# Design review: a nanobody against a Pseudomonas polymer-forming cytoskeletal protein

Target sequence: MKKLFAALLALLPLTSHADTTIVTGNSSVTINGKTYHGRNVSVSGNGNVVVDGVRQEGSLVGPITVVVNGDANSISTQSGDVRVQGGAKKVKTMSGDVHVAGNILGDVSTMSGDITAQVIKGGAHSETGDIGKGF

Starting nanobody (VHH): QVQLQESGGGLVQAGGSLRLSCAASGTIFSDNIMGWYRQAPGKEREFVAAISSGGITVYADSVKGRFTISRDNAKNTVYLQMNSLKPEDTAVYYCAVLDLFTPRPSSPGYWGQGTQVTVSS

Folding the sequences together gives this model.
Amino acid sequence: MKKLFAALLALLPLTSHADTTIVTGNSSVTINGKTYHGRNVSVSGNGNVVVDGVRQEGSLVGPITVVVNGDANSISTQSGDVRVQGGAKKVKTMSGDVHVAGNILGDVSTMSGDITAQVIKGGAHSETGDIGKGF
Amino acid sequence: QVQLQESGGGLVQAGGSLRLSCAASGTIFSDNIMGWYRQAPGKEREFVAAISSGGITVYADSVKGRFTISRDNAKNTVYLQMNSLKPEDTAVYYCAVLDLFTPRPSSPGYWGQGTQVTVSS
Repeated sequence: MKKLFAALLALLPLTSHADTTIVTGNSSVTINGKTYHGRNVSVSGNGNVVVDGVRQEGSLVGPITVVVNGDANSISTQSGDVRVQGGAKKVKTMSGDVHVAGNILGDVSTMSGDITAQVIKGGAHSETGDIGKGF
Repeated sequence: QVQLQESGGGLVQAGGSLRLSCAASGTIFSDNIMGWYRQAPGKEREFVAAISSGGITVYADSVKGRFTISRDNAKNTVYLQMNSLKPEDTAVYYCAVLDLFTPRPSSPGYWGQGTQVTVSS
């Protein structure tokens, strides 16, 4: 008789909400090879980009990687990774990793993501993630 | 404005289980983080677990393997399944909505009223 292994087709997650990454500042932001100009750039895990409240055309493909091409003001990420080529003022992450090539002038907070910079001048709070000098 | 209502606390023997629930009502960003903190008498409030809207979870080391956090995004409800309970787990458990996009700890968070969990030996 026919096997009922087709019942395993429901193993895929039914509730998948895309996490969000937001970067503020005056530097351009490159996300998966595409560069955006604005003061508030956000991207979801589904690849939807919003710049200064304006949804950008198309959706980026693949895992989201964010590069700030200079200094950032604030970086907030749930699970997306962020690299900052300059410094930053404030960093918050849940599980995404944030690497800042320069200094972080204000506070940092993480639940489990790692935050690295040359010097963190503000306060640092971590539930389980590493906050430190990536040098 | 967000309101959080915890339920499911109570008295349980060591080794037992409880399931906490927290329903959020009011205006919540769809990409919020919900979680649980606890406070034992005479101690500071401590982190227990958190879950993102996308299902990413984080646990305190003291509860890993024993507690499971989950959420129903359609109901804005978070759950904490607590297994293999120990007397050390005795505390008031607080539900929280953690707004990743506001500064911590200088920004207001949203907390429930708390539910008592008591684990007898």

The site on this polymer-forming cytoskeletal protein spans strand residues, including Thr20, Ile22, Ser76 and Lys92, and loop residues, including Asp19, Gln78, Met94, Met111 and Glu127. In the starting design, the nanobody's Ile33, Phe47, Ala50, Val58 and Leu98 gather around the target's methionines, while CDR3 residues 100 to 102 lie against the strands.

All structures and changes in binding here are computed, not measured. Residues are numbered sequentially along each chain, without an antibody numbering scheme. Every mutation is in the binder, and each variant is compared with the reference, the best design up to that point.

## 1. Ser52→Asn/Leu98→Glu/Pro103→Val

Ser52 in CDR2 hydrogen-bonds to target Asp19 and rests on Met94. In CDR3, Leu98 lies against target Met111, and Pro103 grazes Lys90 and Lys92. The variant is predicted to bind more tightly than the starting design and becomes the reference.

Asn52 hydrogen-bonds to target Gln78 and keeps the Met94 contact. Glu98 forms a salt bridge with target Lys92, and Val103 settles against the same lysine. Binder Asp31 also gains contacts with target Ala18, Asp19 and Gln78. Pairing the lysine's charge while covering its aliphatic stem is a plausible benefit, but this variant cannot apportion credit among the mutations.

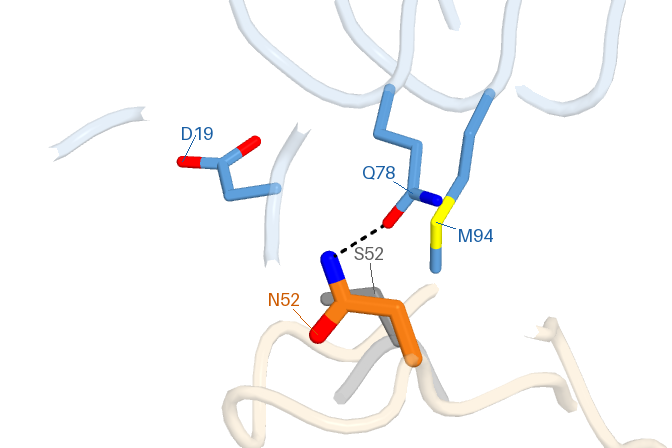
Ser52→Asn with target Asp19, Gln78 and Met94, showing the old side chain in gray, the new one in orange and target residues in blue. Throughout, dashed lines are the polar contacts of just the one model drawn; only those that persist from model to model count as bonds in the text.

## 2. Thr57→Leu

Thr57 in CDR2 makes only glancing contact with target Met94. The mutation reduces predicted target engagement, and the reference stands.

Leu57 gets no better hold on the methionine. Binder Asp31 loses its hydrogen bond to the target's Asp19 backbone, and binder Leu100 leaves target Thr20. The local contacts do not explain the result, though β-branched threonine may support the binder's own strand better.

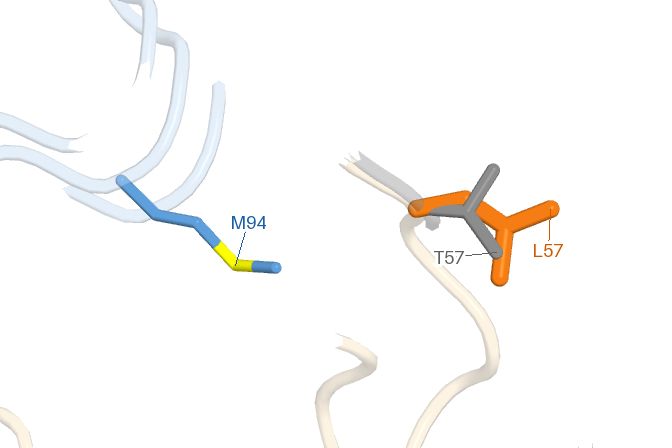
Thr57→Leu beside target Met94.

## 3. Ile56→Lys/Asp99→Phe/Phe101→Tyr

Ile56 in CDR2 brushes target Asp19, Ser79, Met94 and Ser95. In CDR3, Asp99 makes a backbone hydrogen bond with target Lys92, and Phe101 leans on Ile22. Bearing these substitutions, the binder is expected to bind far less strongly, so none is kept.

The variant cannot be placed reliably on the target. A new positive charge, a bulky ring replacing an acid, or a hydroxyl near target Ile22 could each be responsible.

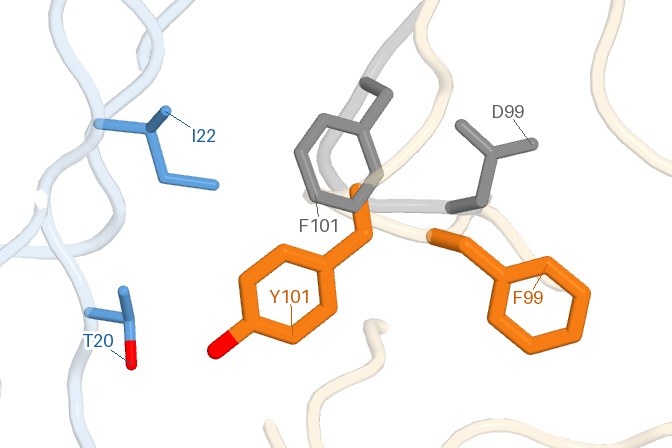
Phe101→Tyr and Asp99→Phe, with target Thr20 and Ile22.

## 4. Phe101→Gly

Here the ring lying on target Ile22 is removed by itself. Modelled in complex with the target, the variant appears to be a weaker binder and is set aside.

Gly101 holds no lasting contact, and the nanobody moves on the site. Binder Asp31 loses contacts with target Ala18 and Asp19, and binder Leu100 with Thr20. The phenyl ring probably anchors this end of the interface, and glycine may also loosen CDR3.

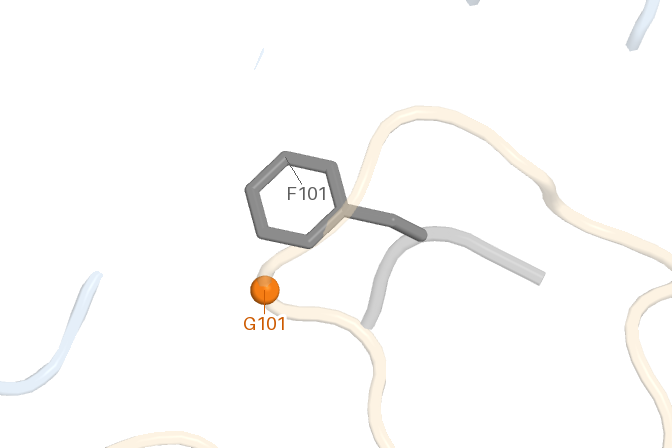
Phe101→Gly, with the earlier binder laid onto the new pose and no target residue near enough to draw.

## 5. Asp31→Gln

Asp31 in CDR1 touches target Ala18 and hydrogen-bonds to the backbone of Asp19 and Thr20, as well as to the Thr20 and Gln78 side chains. The variant shows far poorer predicted binding and is dropped.

No dependable complex emerges. Glutamine is both longer and neutral, so it may fit poorly where a short carboxylate accepts hydrogen bonds from the backbone.

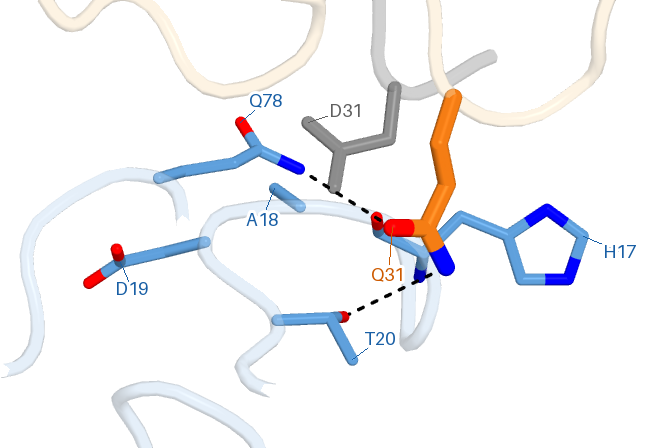
Asp31→Gln with target His17, Ala18, Asp19, Thr20 and Gln78.

## 6. Asp31→Asn

This mutation keeps the size of Asp31 but removes its charge from the network around target Asp19, Thr20 and Gln78. The binder is predicted to be looser than the reference, so aspartate stays.

Asn31 only skims target Ala18 and Gln78, and binder Leu100 loses target Thr20. Both amides fare worse than the acid, suggesting that the carboxylate matters. The larger penalty for glutamine suggests that length matters too.

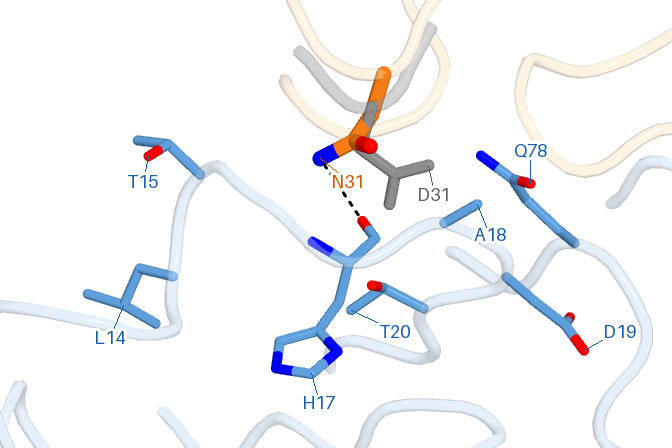
Asp31→Asn with nearby target residues, including Ala18, Asp19, Thr20 and Gln78.

## 7. Ile33→Gln

Ile33 in CDR1 sits against target Gln78, Met94 and Met111. Computed engagement falls sharply with the mutation, which is not retained.

The modelling finds no convincing placement. Methionines suit a nonpolar neighbour, and an amide between them probably gives up water without finding good hydrogen-bond partners.

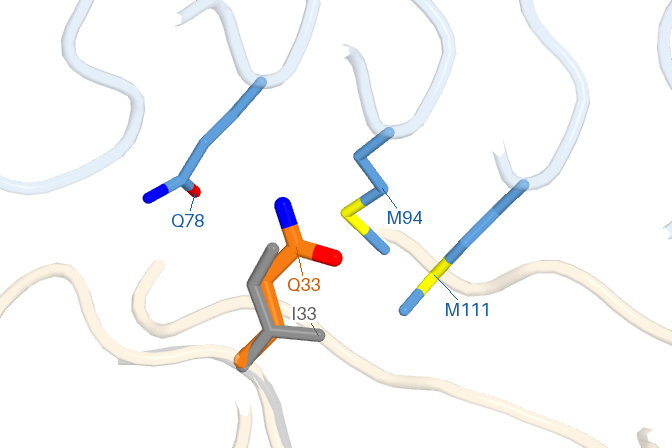
Ile33→Gln laid onto the earlier design's pose, with target Gln78, Met94 and Met111.

## 8. Arg104→Lys

Arg104 in CDR3 has no persistent contact with the target. With lysine here, the binder is expected to bind about as strongly, and the reference is unchanged.

Lys104 is similarly unengaged, as suits a neutral exchange of positive residues. Binder Leu100 gains target Lys92 but loses Thr20, and binder Asp31 loses its bond to the Asp19 backbone. The same losses accompany Thr57→Leu, so they need not signal weaker predicted binding.

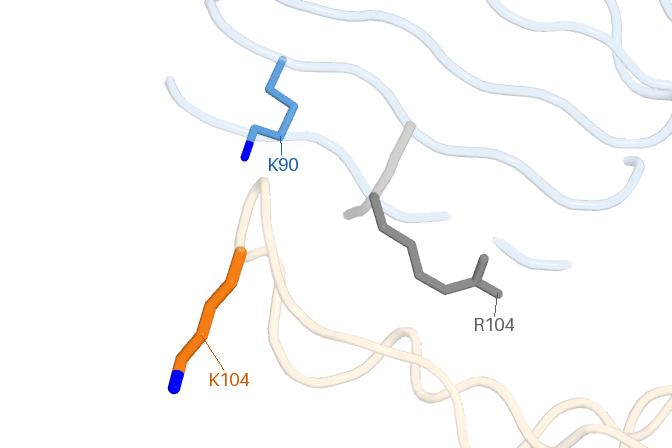
Arg104→Lys near target Lys90, with the earlier binder laid onto the new pose.

## 9. Ser107→Gly

Ser107, further along CDR3, also makes no regular contact with the target. In the modelled complex, the variant appears to be a stronger binder, and it becomes the reference.

Gly107 itself only brushes target His125. Elsewhere, framework Tyr37 and Phe47 gain contacts with target Glu127 and Thr128, respectively, and binder Ile56 settles on Asp19. Binder Asp31 gives up contacts with target Ala18, Asp19 and Thr20. The benefit is probably indirect: glycine's backbone freedom may let the framework sit closer.

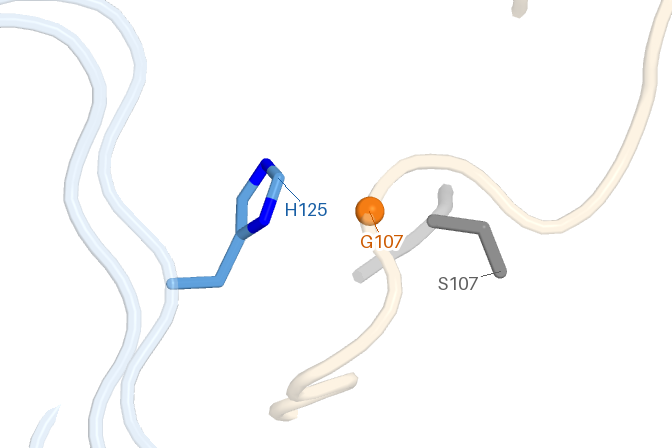
Ser107→Gly beside target His125.

## 10. Ile33→Phe/Phe101→Gln/Ser106→Leu

Ile33 contacts target Met94 and Met111, Phe101 covers Ile22 and Ser76, and Ser106 in CDR3 grazes His125. The variant shows much poorer predicted binding and goes no further.

Its position on the target is uncertain. Phe33 may crowd the methionines, and Gln101 removes a ring whose loss is already unfavorable in variant 4. Neither effect can be separated from the other or from that of Leu106.

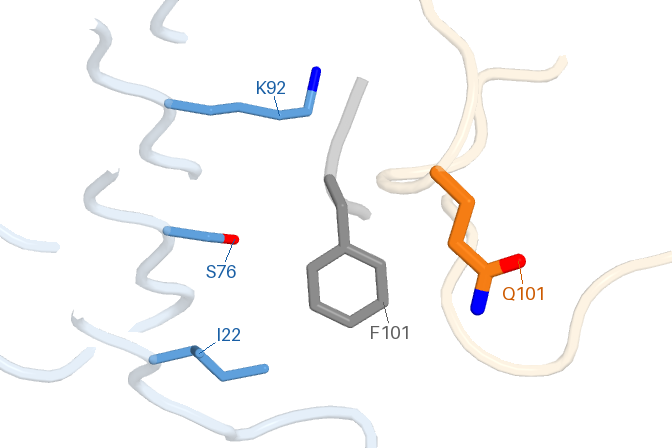
Phe101→Gln laid onto the earlier design's pose, with target Ile22, Ser76 and Lys92.

## 11. Asn52→Ser

Asn52 hydrogen-bonds to target Gln78 and touches Met94, and this mutation restores the starting residue. The binder is predicted to be tighter than the reference, and the serine is carried forward.

Ser52 keeps both interactions. Binder Ile56 gains target Ser79, framework Asn73 meets His17, and binder Asp99 regains its backbone hydrogen bond with Lys92. The smaller side chain may allow closer seating. This also suggests that variant 1 owes its gain to Glu98, Val103 or both, although the background now includes Gly107.

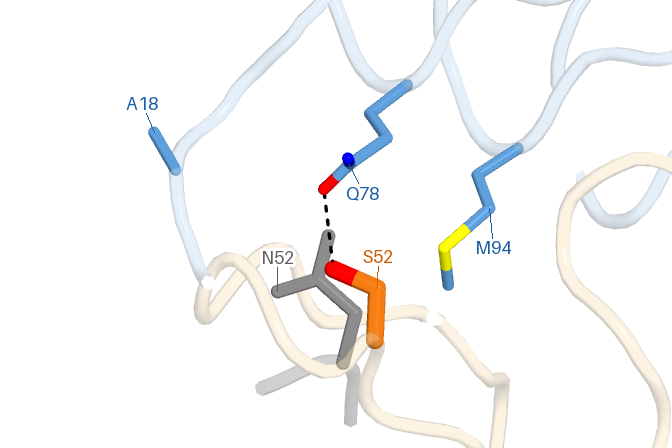
Asn52→Ser with target Ala18, Gln78 and Met94.

## 12. Ser52→Asp

Ser52 now bonds to target Gln78 while resting against Met94. Aspartate greatly reduces predicted engagement, so serine remains.

The variant has no trustworthy bound arrangement. Similarly sized asparagine is accommodated here, which points to charge: a carboxylate would be partly buried beside target Met94 and could be repelled by target Asp19.

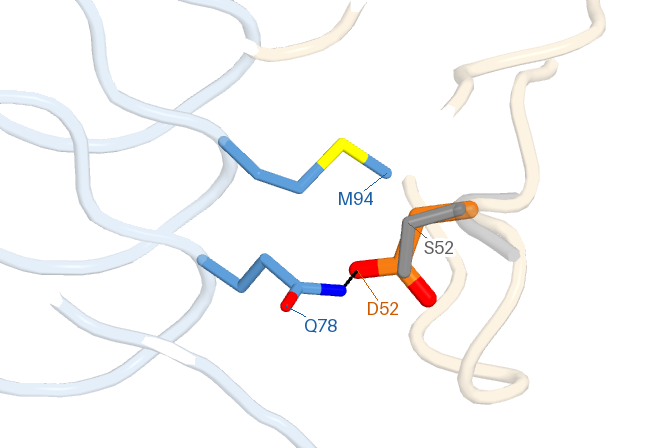
Ser52→Asp with target Gln78 and Met94.

## 13. Ser52→Tyr

The same small residue by target Gln78 and Met94 is exchanged for an aromatic one. Bearing tyrosine, the binder is expected to bind far less strongly, and the reference holds.

The nanobody is displaced, with Tyr52 hydrogen-bonding to target His99 and touching target Ala101. Binder Phe47 and Ala50 lose target Met111, and binder Ile56 loses Asp19. The ring is probably too large for the original space, and its new contacts do not compensate.

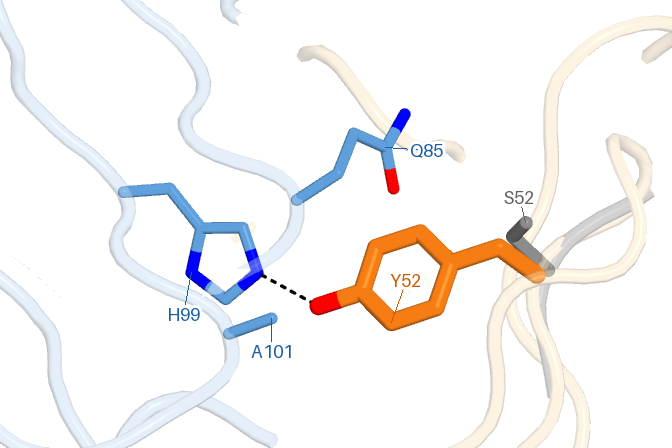
Ser52→Tyr with target Gln85, His99 and Ala101, the earlier binder laid onto the new pose.

## 14. Asp99→Glu

Asp99 engages target Lys92 through a backbone hydrogen bond. As modelled, the variant seems no different in binding strength and is not adopted.

Glu99 preserves that bond, which probably explains why the extra methylene matters little. Binder Asn73 loses target His17, and binder Val103 loses Lys90 and Ser109, without evident cost.

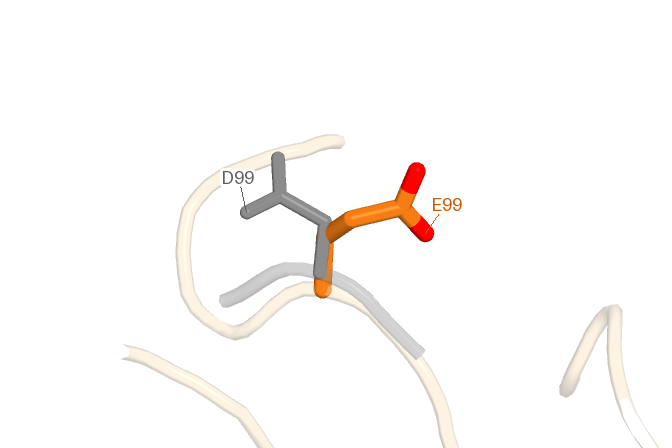
Asp99→Glu, with no target residue near enough to draw.

## 15. Ile33→Ser/Pro105→Asn/Ser106→Asn

Ile33 spans target Met94 and Met111. In CDR3, Pro105 lies on target Asp107 and Gly123, and Ser106 lightly touches His125. The variant shows far poorer predicted binding and is discarded.

Ser33 reaches Met94 but not Met111, Asn105 keeps only Gly123, and Asn106 remains marginal. Binder Ile56 also loses target Gln78, and binder Val103 loses Ser109. Reduced methionine coverage and the loss of proline's rigidity are both plausible causes, but neither is isolated.

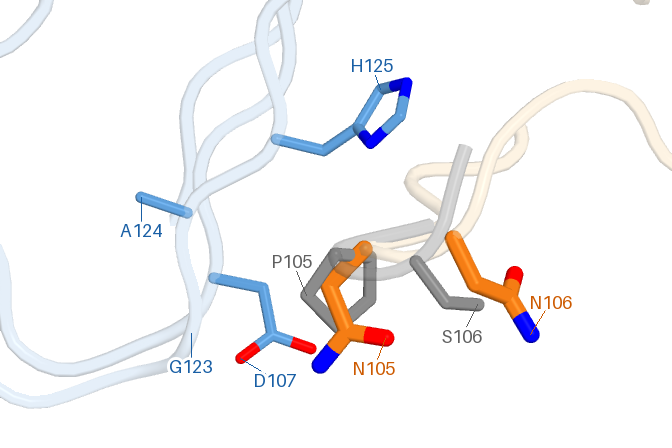
Pro105→Asn and Ser106→Asn, with target Asp107, Gly123, Ala124 and His125.

## The final design

The best design overall is variant 11, which differs from the start by Leu98→Glu/Pro103→Val/Ser107→Gly. It is predicted to bind far better than the starting nanobody, with a confidently modelled interface.

Final sequence: QVQLQESGGGLVQAGGSLRLSCAASGTIFSDNIMGWYRQAPGKEREFVAAISSGGITVYADSVKGRFTISRDNAKNTVYLQMNSLKPEDTAVYYCAVEDLFTVRPSGPGYWGQGTQVTVSS

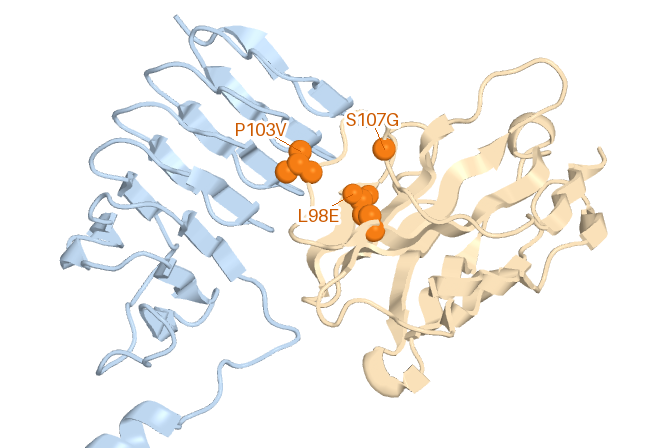
The final complex, with the target in pale blue, the binder in pale orange and the side chains that differ from the start as orange spheres.

## What this target wants from a binder

The predictions favor nonpolar cover for target Met94 and Met111, supplied by binder Ile33, Phe47, Ala50 and Val58. Beside them, position 52 does best with a small, neutral residue that hydrogen-bonds to target Gln78. The framework also contributes, with Tyr37 hydrogen-bonding to target Glu127.

Along the strands, the favored CDR3 surrounds target Lys92 with an acid at 98, backbone hydrogen bonds from 99 and 102, and valine at 103, though Glu98 and Val103 are tested only together. Phe101 supplies a hydrophobic ring for target Ile22, and glycine at 107 appears to help the binder seat. Conservative exchanges at 99 and 104 change little.

The predictions argue against glutamine at 33, an acid or a bulky ring at 52, leucine at 57 and removal of the ring at 101. They also favor aspartate over either amide at 31, although that comparison precedes Gly107 and Asp31 is not among the final design's main contacts.